A nanobody against holo-[acyl-carrier-protein] synthase

We start with a 118-residue nanobody, modelled against holo-[acyl-carrier-protein] synthase from the Parcubacteria group. Nothing here comes from an experiment: the structures and the effects on binding are all computational predictions.

The target: MIGIDIADIKRFKKIKQEDFSLWEKVFTDSEWEYCFNKPNPSQHLAGIFASKEAVMKAVGSDIMKRYDLIEVTHDGNGKPNVVLKTKEIHKLEISISHDGGLAIAVAIKIK

The starting nanobody, numbered sequentially along its chain: QVQLQESGGGLVQAGGSLRLSCAASAADISYMTVGWYRQAPGKERAAAAAADLDGNTKAADSVKGRFTISRDNAKNTVYLQMNSLKPEDTAVYYCAAVDLRNRPTYYWGQGTQVTVSS

This is the structural model for those sequences.
Amino acid sequence: MIGIDIADIKRFKKIKQEDFSLWEKVFTDSEWEYCFNKPNPSQHLAGIFASKEAVMKAVGSDIMKRYDLIEVTHDGNGKPNVVLKTKEIHKLEISISHDGGLAIAVAIKIK
Amino acid sequence: QVQLQESGGGLVQAGGSLRLSCAASAADISYMTVGWYRQAPGKERAAAAAADLDGNTKAADSVKGRFTISRDNAKNTVYLQMNSLKPEDTAVYYCAAVDLRNRPTYYWGQGTQVTVSS
Repeated sequence: MIGIDIADIKRFKKIKQEDFSLWEKVFTDSEWEYCFNKPNPSQHLAGIFASKEAVMKAVGSDIMKRYDLIEVTHDGNGKPNVVLKTKEIHKLEISISHDGGLAIAVAIKIK
Repeated sequence: QVQLQESGGGLVQAGGSLRLSCAASAADISYMTVGWYRQAPGKERAAAAAADLDGNTKAADSVKGRFTISRDNAKNTVYLQMNSLKPEDTAVYYCAAVDLRNRPTYYWGQGTQVTVSS
């Protein structure tokens, strides 16, 4: 299964770091910290959001609208990875790109 | 489109109380995280209180024990009960929400002025 999503970075420009209590159902505290340690937090928030949407499309109804079951992490080289908190184990690869005010993410279910 | 309208602000003496209301229209706040924020003259916006979908609430340290956020889903309204008010609580107070039902969306009210005199 394949999922793709595009998110407009402008949707995330008004979000400030102190807003976490409003957004903690969408972003984990680790994701939040990662984004706000970057020069352009809105770009990274949009990328993580698009990644979660792409993952939902790749996995399907089990996790639809369940942002709390999806965590996007980054390794030492900045490569994004996904951790699912589902009962069934899903292996996915994700990729994120941004250009022209948009964030784009793809998720591929491997097994 | 969701609209948030604050009311209940005004002038109050130190030690007094106010209750702010935030009426939501074209929306259902039972699917939203909600919060109150404030901005004093010359300062950055700061969090005052927030509530999630499960009834958990948080308050900033500066107002803990004095301010209580609540909601009435039947009236589609969020409240901020403000007790033991101090001059430093003087600010424009904003209601904010994230609608989680569909693609998460951030909404922000117009603000209501609270002035606490000594």

The nanobody sits across a helical stretch of the target. Its T33, Y37, V98 and Y106 gather around target L22, while its R45 pairs with target D19. From CDR2, D52 and D54 form salt bridges with target K25, and K58 with target E24. CDR3 extends further, bringing P104 against target V26, F49 and Y67, and R103 to target D5 and E53. This design is our first baseline, and a candidate replaces the baseline only by improving on it. Mutations are always in the nanobody.

1. We begin in CDR1 with G35→R, and the modelled interaction gets much weaker. The glycine only grazes target L22, and with arginine the complex can no longer be placed reliably. There is probably too little room beside that leucine for a long, charged side chain.

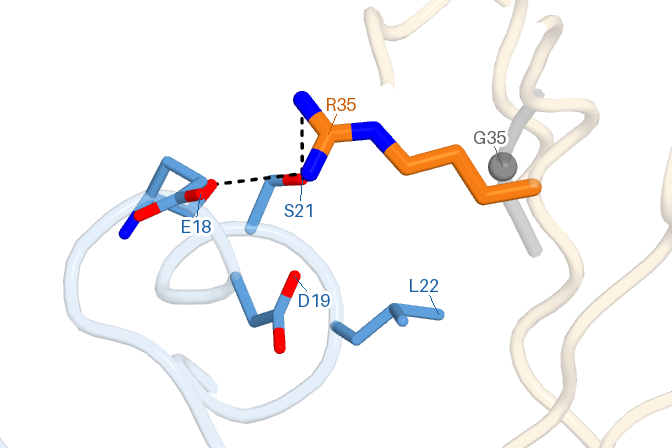
G35→R near target E18, D19, S21 and L22, with the old side chain in gray, the new one in orange and target residues in blue. Dashes in these pictures mark polar contacts in a single prediction; some don't hold up in repeat predictions, and the text doesn't count them.

2. With N102→Q in CDR3, the modelled interaction stays about the same. The asparagine lightly brushes target K65 and Y67, while the glutamine makes a backbone hydrogen bond to K65. That bond brings no clear gain, so we keep the baseline.

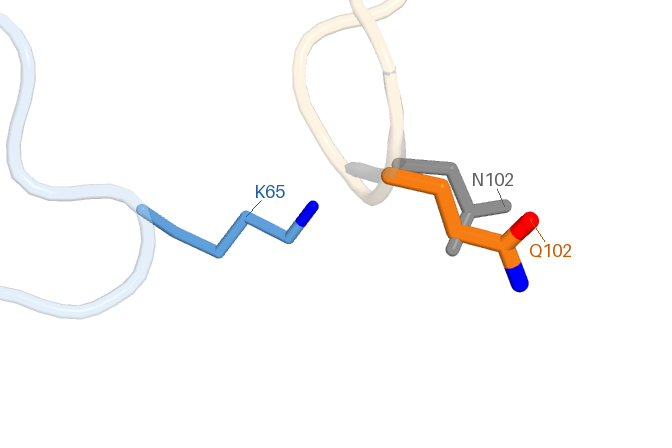
N102→Q beside target K65.

3. Next is D52→E in CDR2, which weakens the modelled interaction. The aspartate lies against target K25 and forms a salt bridge with it, although the like charge of target E24 is already close. Glutamate gives up K25 and rests against E24 instead. The extra carbon seems to carry the same charge to a less suitable neighbour.

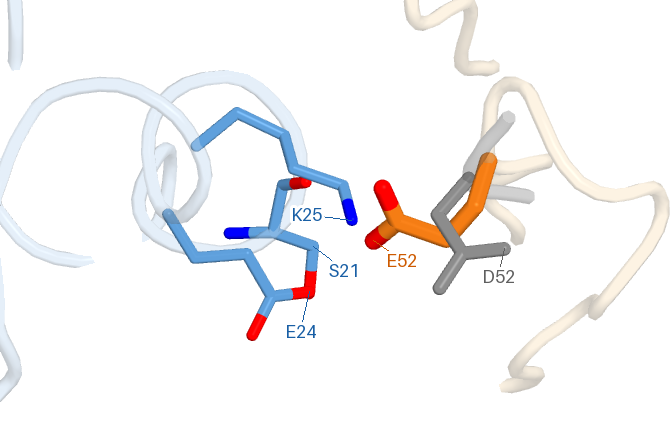
D52→E with target S21, E24 and K25.

4. V98→F, in CDR3, leaves the modelled interaction far weaker. Valine nestles against target L22 and W23, but the phenylalanine candidate has no dependable binding arrangement. Both side chains are hydrophobic, so the likely trouble is fitting an aromatic ring into the space the valine fills.

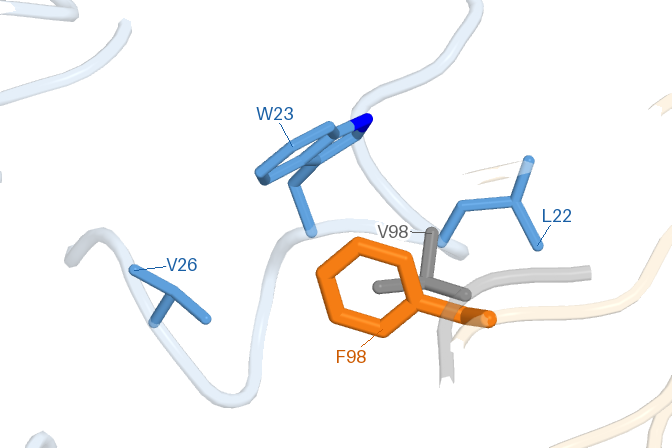
V98→F with target L22, W23 and V26.

5. For L100→P, also in CDR3, the modelled interaction weakens sharply. Proline still touches target K25, as leucine does, while elsewhere the nanobody's T33 loses its hydrogen bond to the backbone of target L22. These modest changes hardly explain so large a drop. Proline may constrain the loop awkwardly, or cover the lysine's hydrocarbon stem less well.

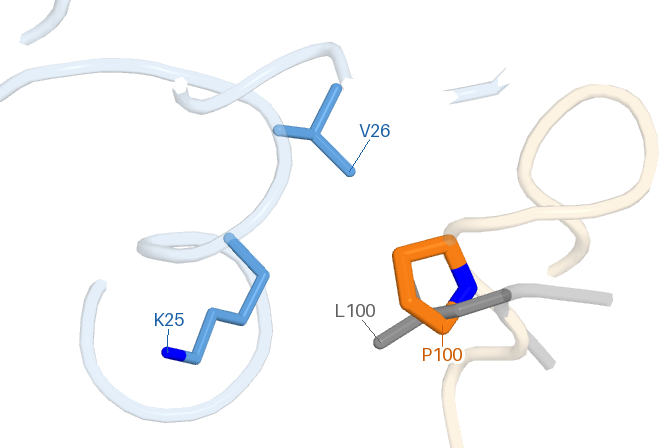
L100→P near target K25 and V26.

6. Now we take R103→D/Y106→I together, and the modelled interaction is much weaker, with no trustworthy placement of the nanobody. In the baseline, R103 forms salt bridges with target D5 and E53, hydrogen-bonds to the backbone of I6 and leans on F49. Y106 covers target I15, L22 and W23 and hydrogen-bonds to D19. Aspartate would bring a negative charge toward an acidic site, and isoleucine lacks both the ring and the hydroxyl of tyrosine. Either could be costly, and this candidate cannot separate them.

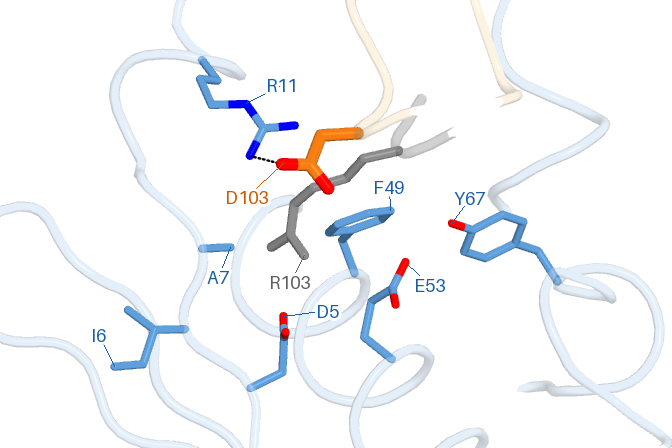
R103→D with target D5, I6, A7, R11, F49, E53 and Y67.

7. T105→E in CDR3 makes little difference to the modelled interaction. Threonine hardly reaches target R11, whereas glutamate forms a salt bridge with it. Charged groups give up favorable contact with water when they pair, which may cancel the benefit here. The baseline stays.

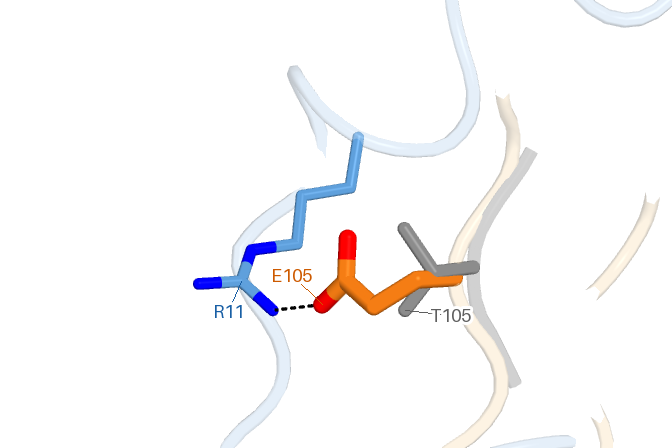
T105→E beside target R11.

8. With D54→E/R101→L, the modelled interaction gets stronger. Position 54 keeps its salt bridge to target K25, and position 101 keeps its backbone hydrogen bond to target K65, so the contacts offer no obvious explanation. Glutamate may reach K25 more comfortably, or removing a positive charge near K65 may help. We cannot credit either mutation alone, and both go into the new baseline.

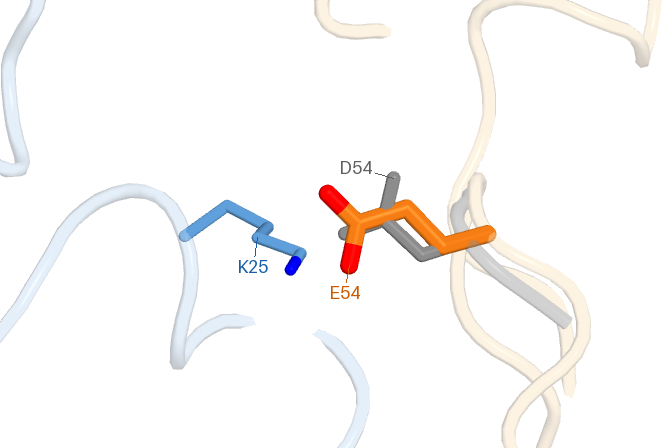
D54→E beside target K25.

9. On that baseline we try K58→N/R103→G, and the modelled interaction becomes far weaker. In CDR2, position 58 trades its salt bridge with target E24 for a hydrogen bond to S21. Glycine at 103 gives up the bonds to target D5, E53 and I6, and only skims R11, F49 and Y67. The nanobody's E44 also comes near the like-charged target E18, while its P104 gains contact with W23. Losing the arginine's network is a plausible cause, though the change at 58 may contribute.

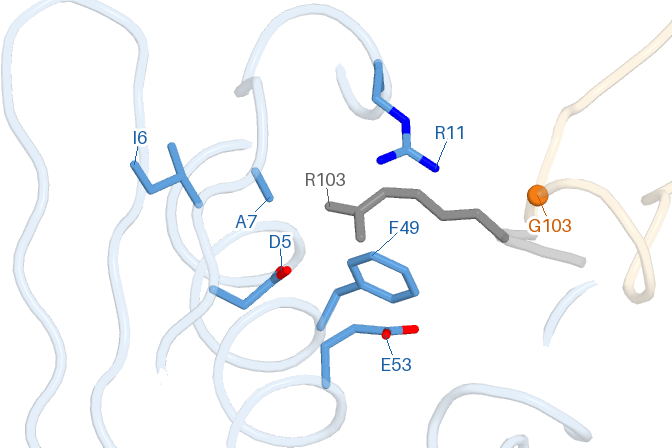
R103→G with target D5, I6, A7, R11, F49 and E53.

10. P104→L in CDR3 gives a weaker modelled interaction. Leucine keeps proline's contacts with target V26, F49 and Y67 and adds W23, but loses the backbone hydrogen bond to R11. Elsewhere, the nanobody's Y37 gains hydrogen bonds to target D19, S21 and L22, while T33 loses its bond to L22, L100 leaves K25, and R103 no longer rests on R11. The bulkier side chain appears to shift the whole fit, at a net cost.

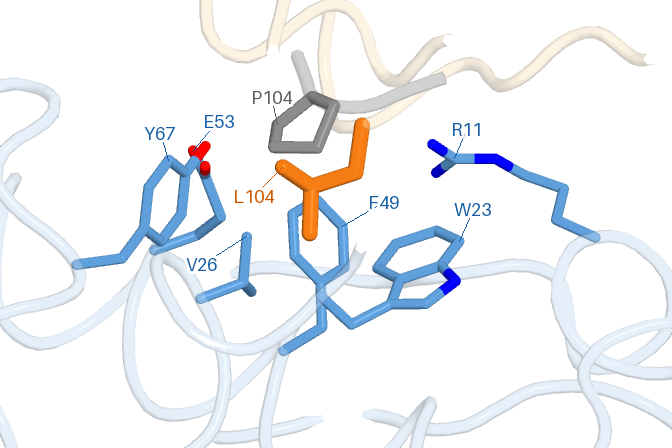
P104→L with target R11, W23, V26, F49, E53 and Y67.

11. At the base of CDR3, A96→V makes the modelled interaction much weaker. Alanine is only just in touch with target L22, and valine presses against it. The nanobody's Y37 also gains a hydrogen bond to target D19, and its P104 a contact with W23. Those additions do not account for the drop, though a branched side chain may crowd a spot that suits a methyl group.

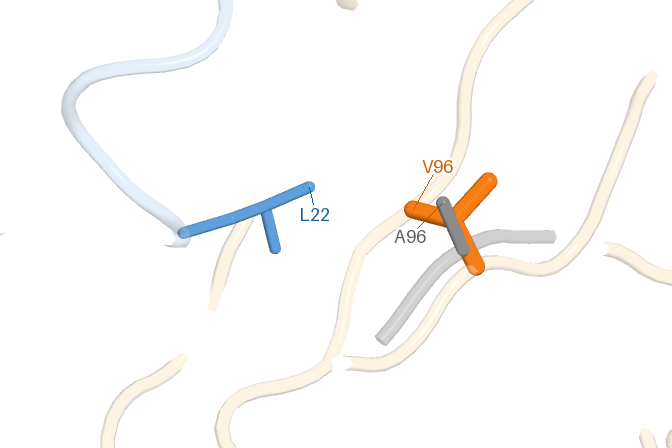
A96→V beside target L22.

12. We return to position 103 with R103→H alone, and the modelled interaction weakens greatly. Histidine makes only glancing contact with target R11 and E53. The salt bridges to D5 and E53, the hydrogen bond to I6 and the contact with F49 are all gone. Because this mutation stands alone, it shows that the prediction depends on this arginine, probably for its reach and positive charge, which histidine, aspartate and glycine cannot match.

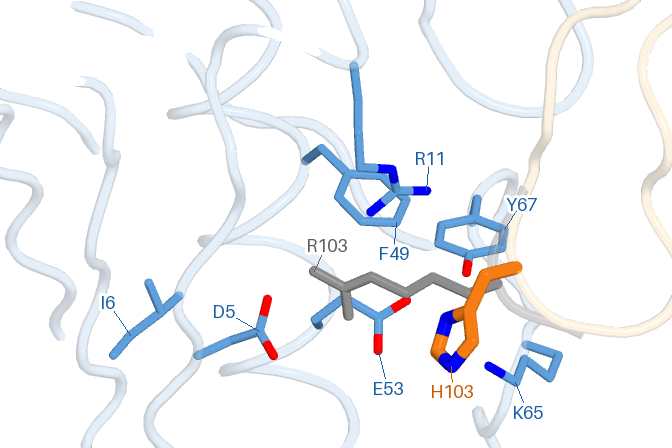
R103→H with target D5, I6, R11, F49, E53, K65 and Y67.

13. After V34→L in CDR1, the modelled interaction is essentially unchanged. Both side chains make only slight contact with target L22. The nanobody's D52 does lose its contact and salt bridge with target K25, which suggests that this pairing is dispensable here, and that approaching E24 may be what hurts in D52→E. We keep the valine.

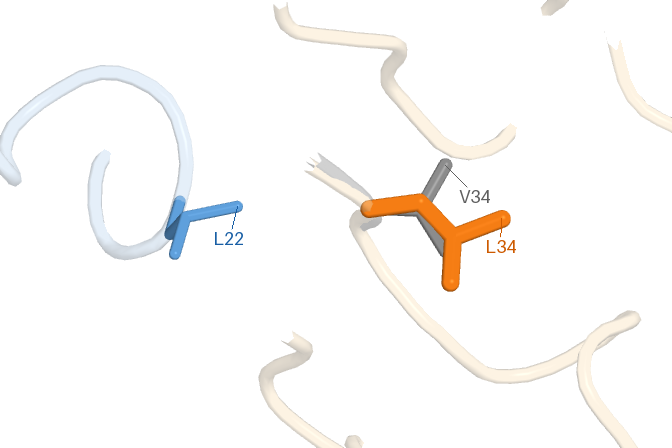
V34→L near target L22.

14. L100→D produces a much weaker modelled interaction. Leucine lies along target K25, and although aspartate could in principle pair with that lysine, no reliable complex emerges. Taken with the proline candidate, this suggests that the position needs a hydrophobic side chain with some reach. A lysine offers a nonpolar stem as well as a charged tip.

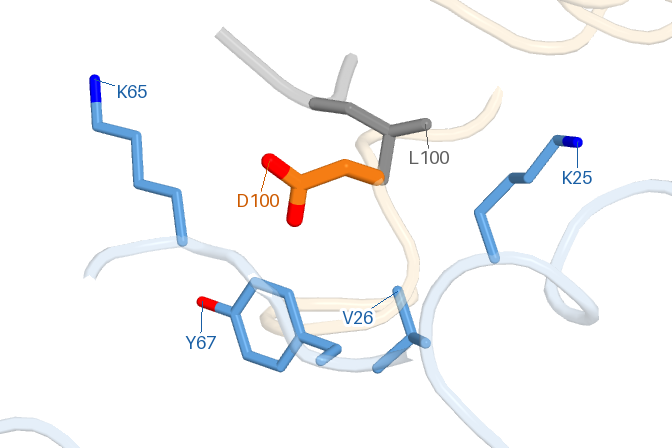
L100→D, laid onto the earlier design's pose, with target K25, V26, K65 and Y67.

15. With V98→A, the modelled interaction again gets far weaker. Valine's contact with target L22 and W23 gives way to a complex whose arrangement is uncertain. Alanine probably leaves a gap where phenylalanine overfills the space, so the size of this hydrophobic side chain seems to matter in both directions.

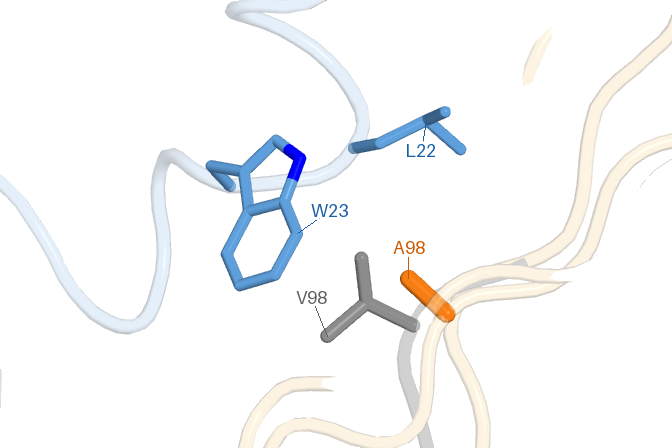
V98→A with target L22 and W23.

16. P104→A strengthens the modelled interaction. Alanine keeps the backbone hydrogen bond to target R11 and the contacts with V26 and F49, while letting go of Y67. The nanobody's L101 now lies against target K65, and its R103 exchanges close packing with R11 for a backbone hydrogen bond, though it also nears the like-charged K57. T33 loses its bond to target L22, so that loss alone is unlikely to explain the results for L100→P or P104→L. A small, less constrained residue may let the loop settle where leucine displaces it. We carry this mutation forward.

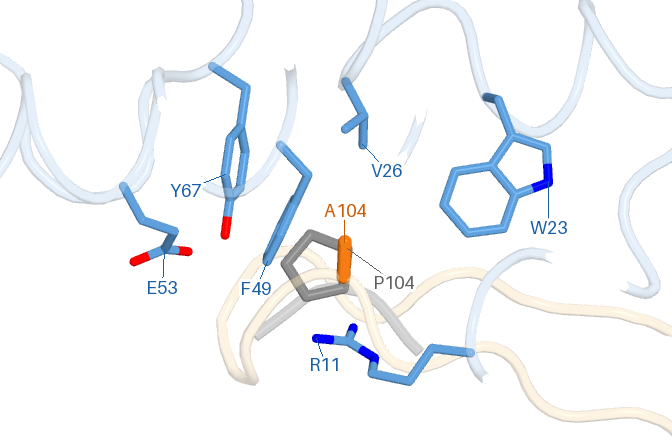
P104→A with target R11, W23, V26, F49, E53 and Y67.

The best design overall is therefore D54→E/R101→L/P104→A. Its modelled interaction is much stronger than that of the starting nanobody, and its interface is predicted with confidence.

The final sequence: QVQLQESGGGLVQAGGSLRLSCAASAADISYMTVGWYRQAPGKERAAAAAADLEGNTKAADSVKGRFTISRDNAKNTVYLQMNSLKPEDTAVYYCAAVDLLNRATYYWGQGTQVTVSS

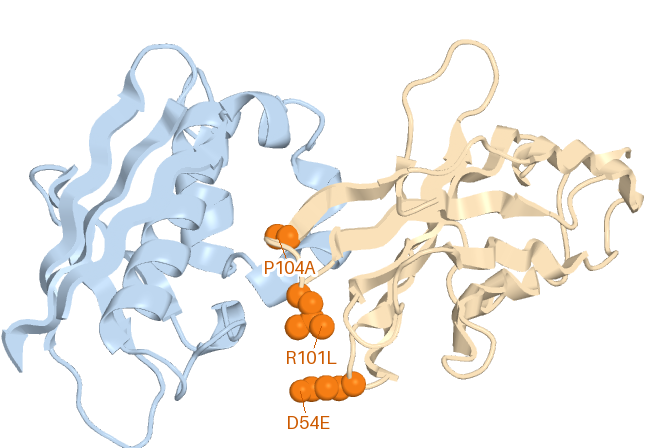
The whole final complex, with the target in pale blue, the nanobody in pale orange and the side chains that differ from the start as orange spheres.

So what does this target want from a binder? The predictions favor a close hydrophobic fit around target L22 and W23. That means valine at nanobody position 98, with the small G35 and A96 left as they are. Y37 and Y106 complete this patch, though neither is tested alone. In the rest of CDR3, the predictions favor arginine at 103 to reach target D5 and E53, leucine at 100 along target K25, and a small alanine at 104 against target V26 and F49, with its backbone bonded to R11.

Around that core, the favored design sets D52 and E54 against target K25, K58 against target E24, and L101 against target K65, with E54 and L101 supported only as a pair. The predictions argue against added bulk at 35, 96, 98 or 104, shrinking 98, proline or aspartate at 100, a longer acid at 52, and giving up the arginine at 103. Extra polar contacts from 102 or 105 bring no clear predicted gain, so here the fit of a side chain appears to matter more than an added bond.